# Shaping a minibinder against ParM

The target is the chromosome segregation protein ParM from Enterobacterales, possibly a single domain of it: MADHRISDIQKKTLKILYWLNERQGKDHLPVPATALFEMVAKNTQHTIAASNYRKSCQTLVKRGMLNQYRHPKTLRLAYKLTPDGKQQAKKICDKDSN

The starting design is a minibinder of 92 residues: MSKKKLEEILKDAENAFKSGMPALGIHFSDYLIYSSKKAIKEKMYKEAAEIALKAYNLVVKYANKEFAKDFKYLPEEMKKIYKEAKKAAKKQ

In silico complex, binder last:
Amino acid sequence: MADHRISDIQKKTLKILYWLNERQGKDHLPVPATALFEMVAKNTQHTIAASNYRKSCQTLVKRGMLNQYRHPKTLRLAYKLTPDGKQQAKKICDKDSN
Amino acid sequence: MSKKKLEEILKDAENAFKSGMPALGIHFSDYLIYSSKKAIKEKMYKEAAEIALKAYNLVVKYANKEFAKDFKYLPEEMKKIYKEAKKAAKKQ
């Protein structure tokens, strides 16, 4: 049973990336995992371990929803939506807004 | 590239820092460096110089603790962009 559910944290991550992608346009940069984690953690009532958040991002990469990059100067992981990830994120955003 | 776009990215960085999201503020600062270099390639020298100076002041003000580690390149890059753009603007 491969991946019939997207966790709440993963949904938030996809929605955040979708909103940034729309705001920045086609020349947008990959968003660092630290920035994504920061935003998700601020909008979540419970504590999230950074290691678990990194695993959630890696799962989204494996599922074809994100591409993974490394920042050339800090070597930190960063992510962009794939076309499939953008489509999924739009579905989630549309469902939440009625 | 446009002046309005550069100003929007600068405002996004400022808002992220003011909202207690320094990692996001740093990301928008990287995006501002990228966008300013593109603006220079498009010969928007005055605009790139103005934005680089404002971005430098912003980053020094809000991300000081972050500079001590992986992010000190930000003010260095902004300073380089400012100098390059200012010099090019004087030749126009």

The site on the target includes helical residues such as Arg23, Gln24, Glu38 and Met39, a loop running from Asp27 to Pro32, and a strand-and-loop patch from His71 to Arg76. The binder meets it mainly with helices 1, 2 and 4. All structures and binding effects here are inferred by computation, not observed in experiments. Each variant makes one substitution in the binder and is compared with the best design so far.

## Helix 2 and the target loop

Q: What does His27Met do in helix 2?

A: It gives a poorer predicted binder. Histidine lies against target Leu29, Val31 and Pro32. Methionine keeps Val31 and Pro32 but trades Leu29 for Leu20. Although these neighbors are nonpolar, a flat ring may fit the loop better than a flexible chain does.

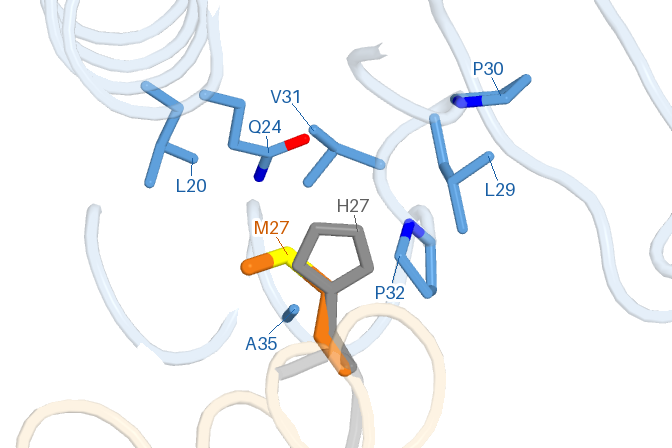
His27Met near target Leu20, Leu29, Val31 and Pro32, with the old side chain gray, the new one orange and target residues blue. Here and below, any dashes link polar atoms that lie close in one sampled model; the description keeps to bonds found in a majority of the models.

Q: How does Tyr31Gln, a turn further along, fare?

A: The calculation favors it, and it becomes the best design so far. Tyrosine rests against target Gln24 and Leu29 and hydrogen-bonds to the backbone of Gln24. Glutamine still touches both, but bonds instead to the backbone of target Asp27 and Leu29. Its amide can both donate and accept hydrogen bonds, which probably suits the exposed backbone of a loop. Elsewhere, binder Met21 and Leu24 gain contact with target Met39 and Ala35, respectively.

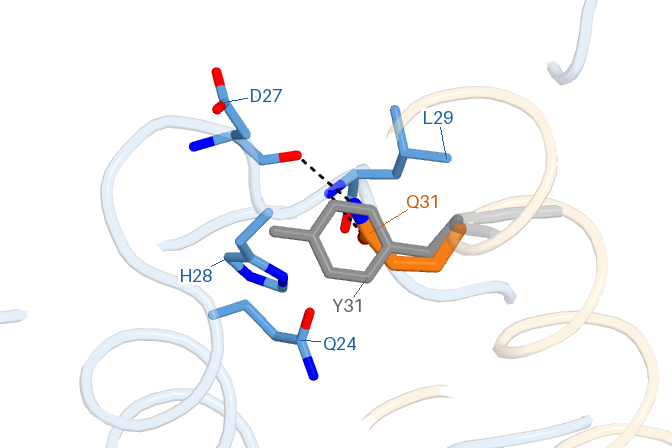
Tyr31Gln with target Gln24, Asp27, His28 and Leu29.

## The amino terminus, helix 1 and helix 2

Q: What happens with Met1Pro, at the tip of the chain?

A: Predicted binding is about the same, so Met1 stays. Methionine only grazes target Asp27, and proline makes no lasting contact. There seems to be little here to lose.

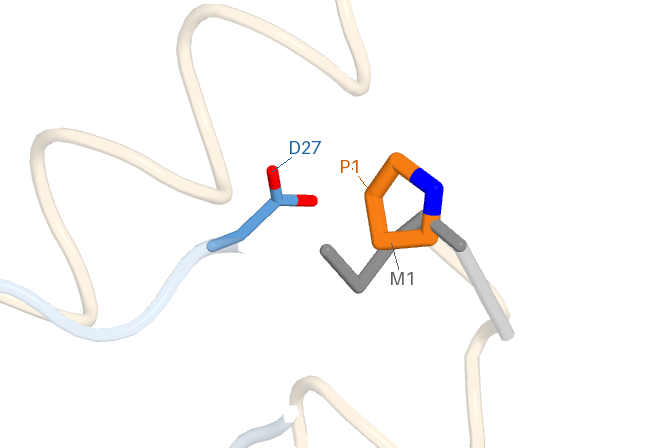
Met1Pro with target Asp27.

Q: What is the effect of Pro22Thr, early in helix 2?

A: The calculation has no real preference, and Pro22 is kept. Proline just brushes target Glu38, whereas threonine forms a backbone hydrogen bond with it, plausibly using the amide hydrogen that proline lacks. Meanwhile the salt bridge from binder Asp70 to target Arg76 disappears, which may offset any gain.

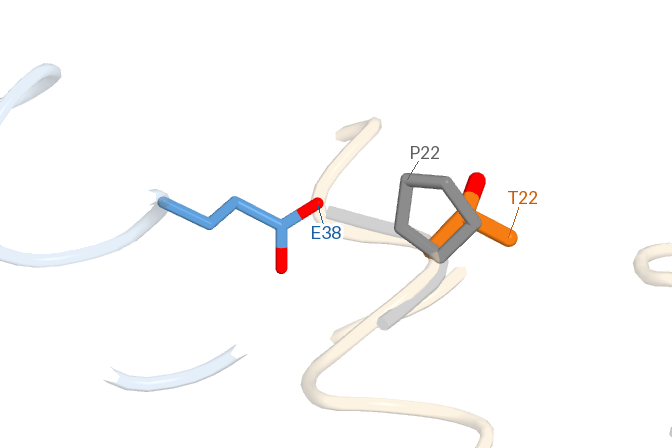
Pro22Thr with target Glu38.

Q: And Asp30Val, in the middle of that helix?

A: This variant is a far poorer predicted binder. Aspartate sits against target His71 and hydrogen-bonds to it. Valine has no polar side-chain atoms and merely skims target Leu29. Binder Tyr73 also loses its contacts with target His71 and Lys73, suggesting that the aspartate helps hold this whole patch together.

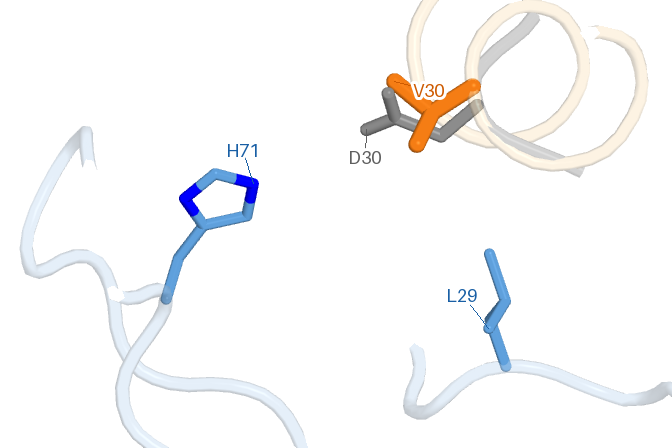
Asp30Val with target Leu29 and His71.

Q: How does Glu8Tyr in helix 1 compare?

A: It is neither favored nor disfavored by the calculation, and is set aside. Glutamate has only a glancing contact with target Arg23, and tyrosine finds no steady partner. Binder Asp12 settles against that arginine while binder Lys5 loses its bond to the arginine's backbone, an apparently even exchange.

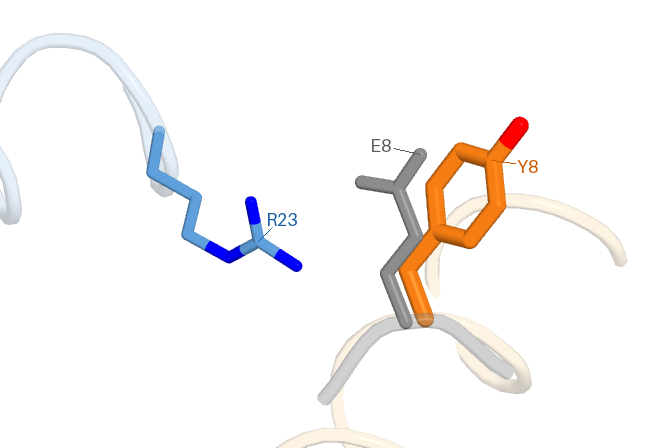
Glu8Tyr with target Arg23.

## Helices 2 and 4

Q: What comes of Asp70Ser in helix 4?

A: The variant is about as good a predicted binder, and Asp70 remains. The salt bridge to target Arg76 gives way to contact between serine and target Thr74. In this design the charge pair appears dispensable, at least when a small polar residue takes its place.

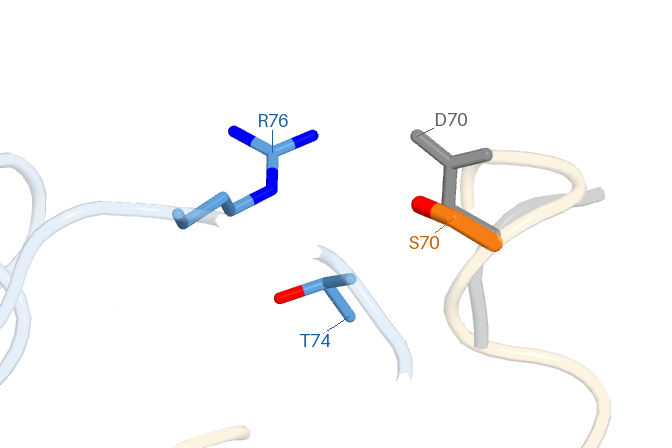
Asp70Ser with target Thr74 and Arg76.

Q: What about Asp30Asn, which keeps the size but removes the charge?

A: It is disfavored by the calculation. Asparagine can form hydrogen bonds, yet it does not keep the one to target His71 and only brushes target Leu29. Binder Tyr73 again lets go of His71. Since valine also loses these contacts, the carboxylate itself is probably what the histidine needs.

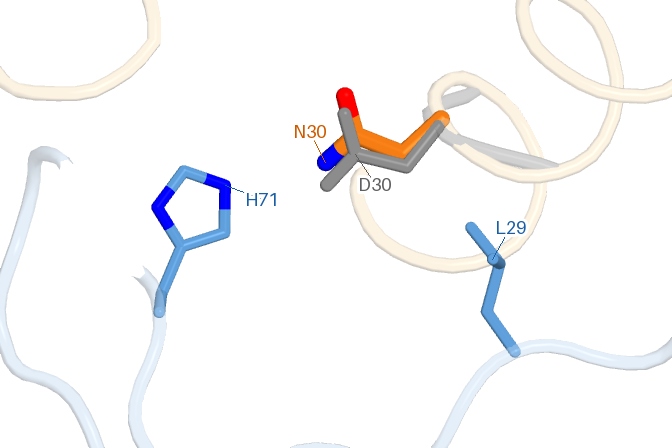
Asp30Asn with target Leu29 and His71.

Q: How is Leu24Arg in helix 2 received?

A: The calculation strongly disfavors it. Leucine nestles against target Ala35 and Met39 and makes a backbone hydrogen bond with target Glu38. Arginine retains that bond and the Met39 contact, but loses Ala35. So small a change in contacts hardly explains the drop; a likely cause is the cost of fitting a long, charged side chain into a nonpolar spot.

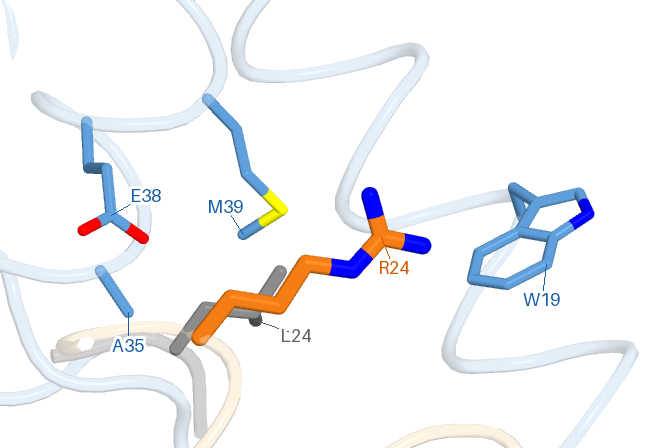
Leu24Arg with target Trp19, Ala35, Glu38 and Met39.

Q: Where does Tyr73Gln in helix 4 leave the design?

A: Predicted binding hardly moves, and Tyr73 is retained. Tyrosine hydrogen-bonds to target His71 and leans on both His71 and Lys73, while glutamine only grazes Lys73. Binder Glu77 moves against that lysine, but other contacts fade, including binder Phe71 with target Thr74. The contacts do not explain why these losses cost so little.

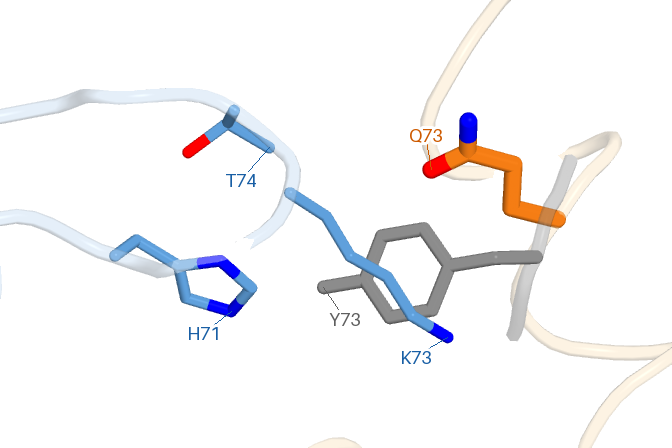
Tyr73Gln with target His71, Lys73 and Thr74.

## Helix 4 and its neighbors

Q: What does Pro75Ala do within helix 4?

A: It yields a better predicted binder and joins Gln31 in the best design so far. Neither proline nor alanine makes steady contact with the target, so the effect is presumably indirect: alanine suits a helix and may let this one sit differently. Binder Phe67 gains contact with target Thr34, binder Asp12 with target Arg23, and binder Asp30 with target Leu29. Some contacts slip, including those that binder Met21 and Leu24 gained earlier.

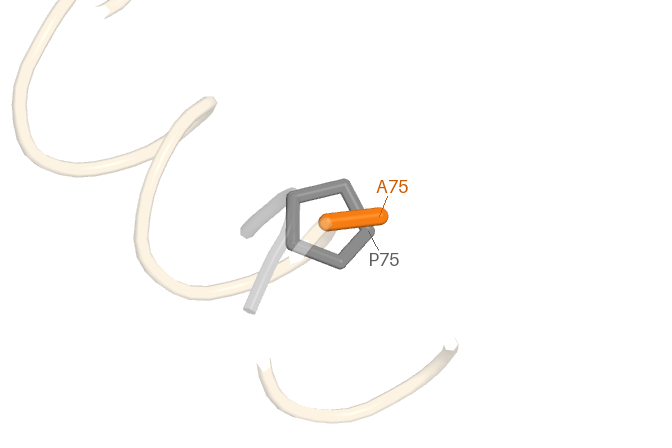
Pro75Ala, with no target residue close enough to be drawn.

Q: With that alanine in place, how does Tyr73Met fare?

A: The result is a poorer predicted binder. Tyrosine now lies across target His71, Lys73 and Thr74, and methionine reaches only the latter two. Binder Phe67 also leaves target Thr34, and a salt bridge from binder Glu77 to target Lys73 does not make up the difference. Because glutamine was tolerated earlier, tyrosine's advantage may depend on the Ala75 background.

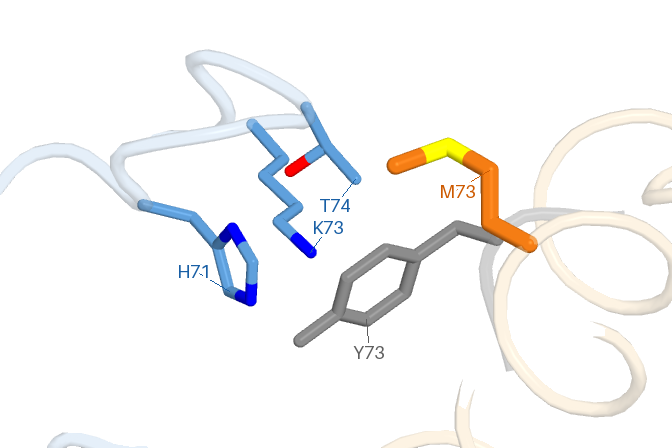
Tyr73Met with target His71, Lys73 and Thr74.

Q: What happens when Asp30Asn is made in this background?

A: Here it is heavily disfavored by the calculation. The hydrogen bond to target His71 vanishes, and contact with target Leu29 dwindles. Binder Phe67 and Tyr73 also lose target Thr34 and Thr74, respectively. The carboxylate again seems to support contacts beyond its own.

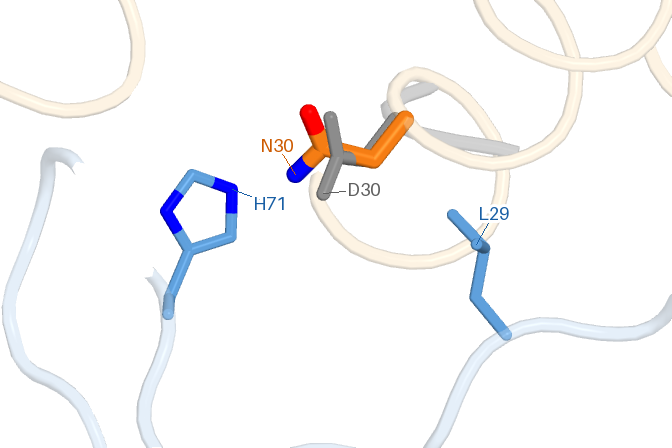
Asp30Asn in the Ala75 background, with target Leu29 and His71.

Q: What is the effect of Phe67Tyr, in the loop before helix 4?

A: The two are comparable predicted binders, so Phe67 stays. Either ring rests against target Thr34 and Arg76, and the added hydroxyl finds no hydrogen-bond partner on the target. The shared aromatic ring probably does the work.

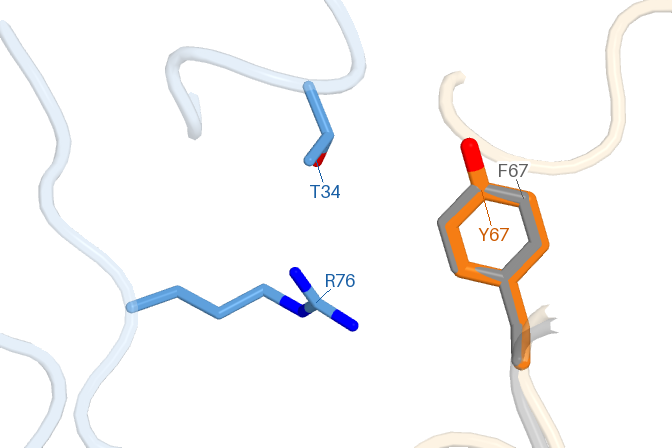
Phe67Tyr with target Thr34 and Arg76.

Q: How does Asp70Thr compare?

A: The calculation disfavors this substitution. Aspartate lies against target Arg76 and forms a salt bridge with it, while threonine only skims Thr74 and Arg76. Binder Phe67 and Tyr73 lose target Thr34 and Thr74 as well. Serine gave up the salt bridge without penalty, so lost charge may not be the whole reason. Threonine's branched shape may sit badly in the helix, or the bridge may matter more with Ala75 present.

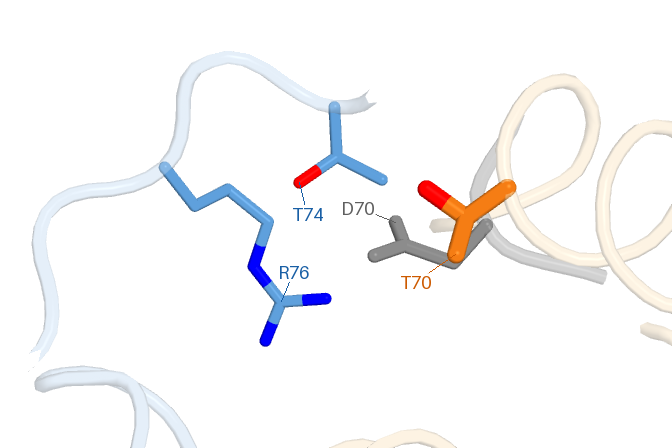
Asp70Thr with target Thr74 and Arg76.

## Around the rim of the interface

Q: What does Lys38Arg in helix 2 change?

A: Predicted binding is essentially level, and Lys38 is kept. Both side chains form a salt bridge with target Asp27, so either positive group appears to serve.

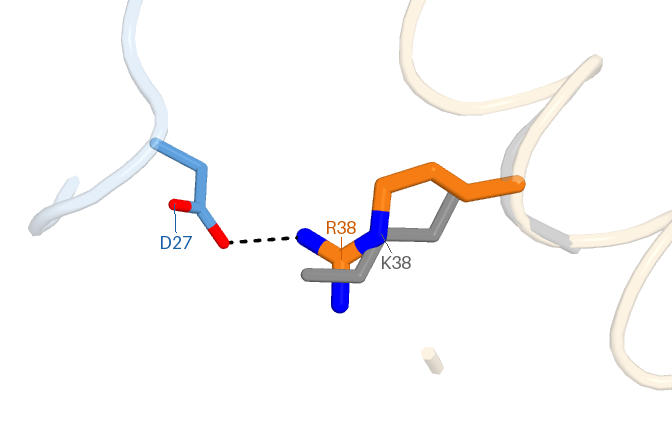
Lys38Arg with target Asp27.

Q: And Ser19Asp in helix 1?

A: The calculation rates it about equally, and Ser19 stays. Serine's backbone hydrogen bond with target Lys42 is replaced by only a faint contact. Placing an acid near this lysine does not produce a salt bridge, perhaps because both remain exposed to water.

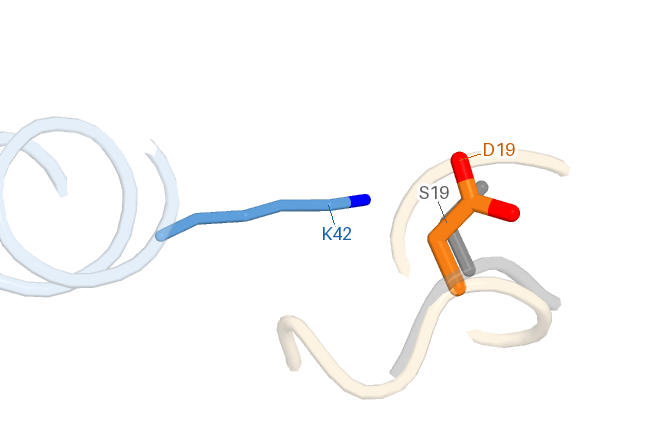
Ser19Asp with target Lys42.

Q: How does Tyr73His in helix 4 turn out?

A: It makes a poorer predicted binder. The smaller ring keeps target Lys73 but loses His71 and Thr74. Binder Asp30 parts from target Leu29, and binder Phe67 from target Thr34. As with methionine, the replacement seems unable to span the patch that tyrosine covers in the Ala75 design.

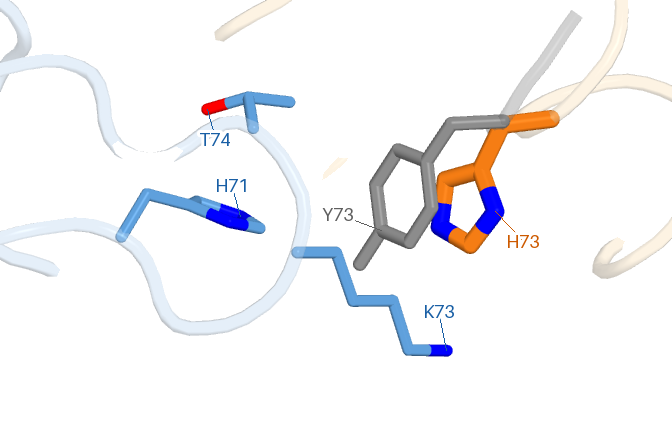
Tyr73His with target His71, Lys73 and Thr74.

## The whole interface

The best design overall carries Tyr31Gln and Pro75Ala. It is a far better predicted binder than the starting design, and its interface is modelled with confidence.

Its sequence is: MSKKKLEEILKDAENAFKSGMPALGIHFSDQLIYSSKKAIKEKMYKEAAEIALKAYNLVVKYANKEFAKDFKYLAEEMKKIYKEAKKAAKKQ

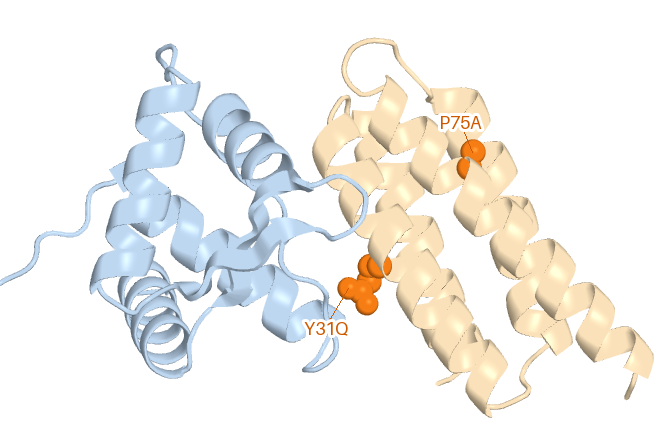
The final complex, with the target pale blue, the binder pale orange and the side chains changed by Tyr31Gln and Pro75Ala as orange spheres.

The predictions favor an interface centered on binder helix 2. They prefer nonpolar leucine at position 24 beside target Met39, histidine at 27 against target Leu29, Val31 and Pro32, aspartate at 30 to hydrogen-bond with target His71, and glutamine at 31 to engage the loop backbone.

Around helix 4, they favor alanine over proline at binder position 75. With that alanine, tyrosine at 73 does better than methionine or histidine across target His71, Lys73 and Thr74, and aspartate at 70 does better than threonine beside target Arg76. Either phenylalanine or tyrosine serves at binder position 67, and either lysine or arginine at 38. Positions 1, 8, 19 and 22 tolerate the substitutions tried.

Above all, the predictions advise against putting arginine at binder position 24 or replacing the carboxylate at 30, even with an amide of similar size.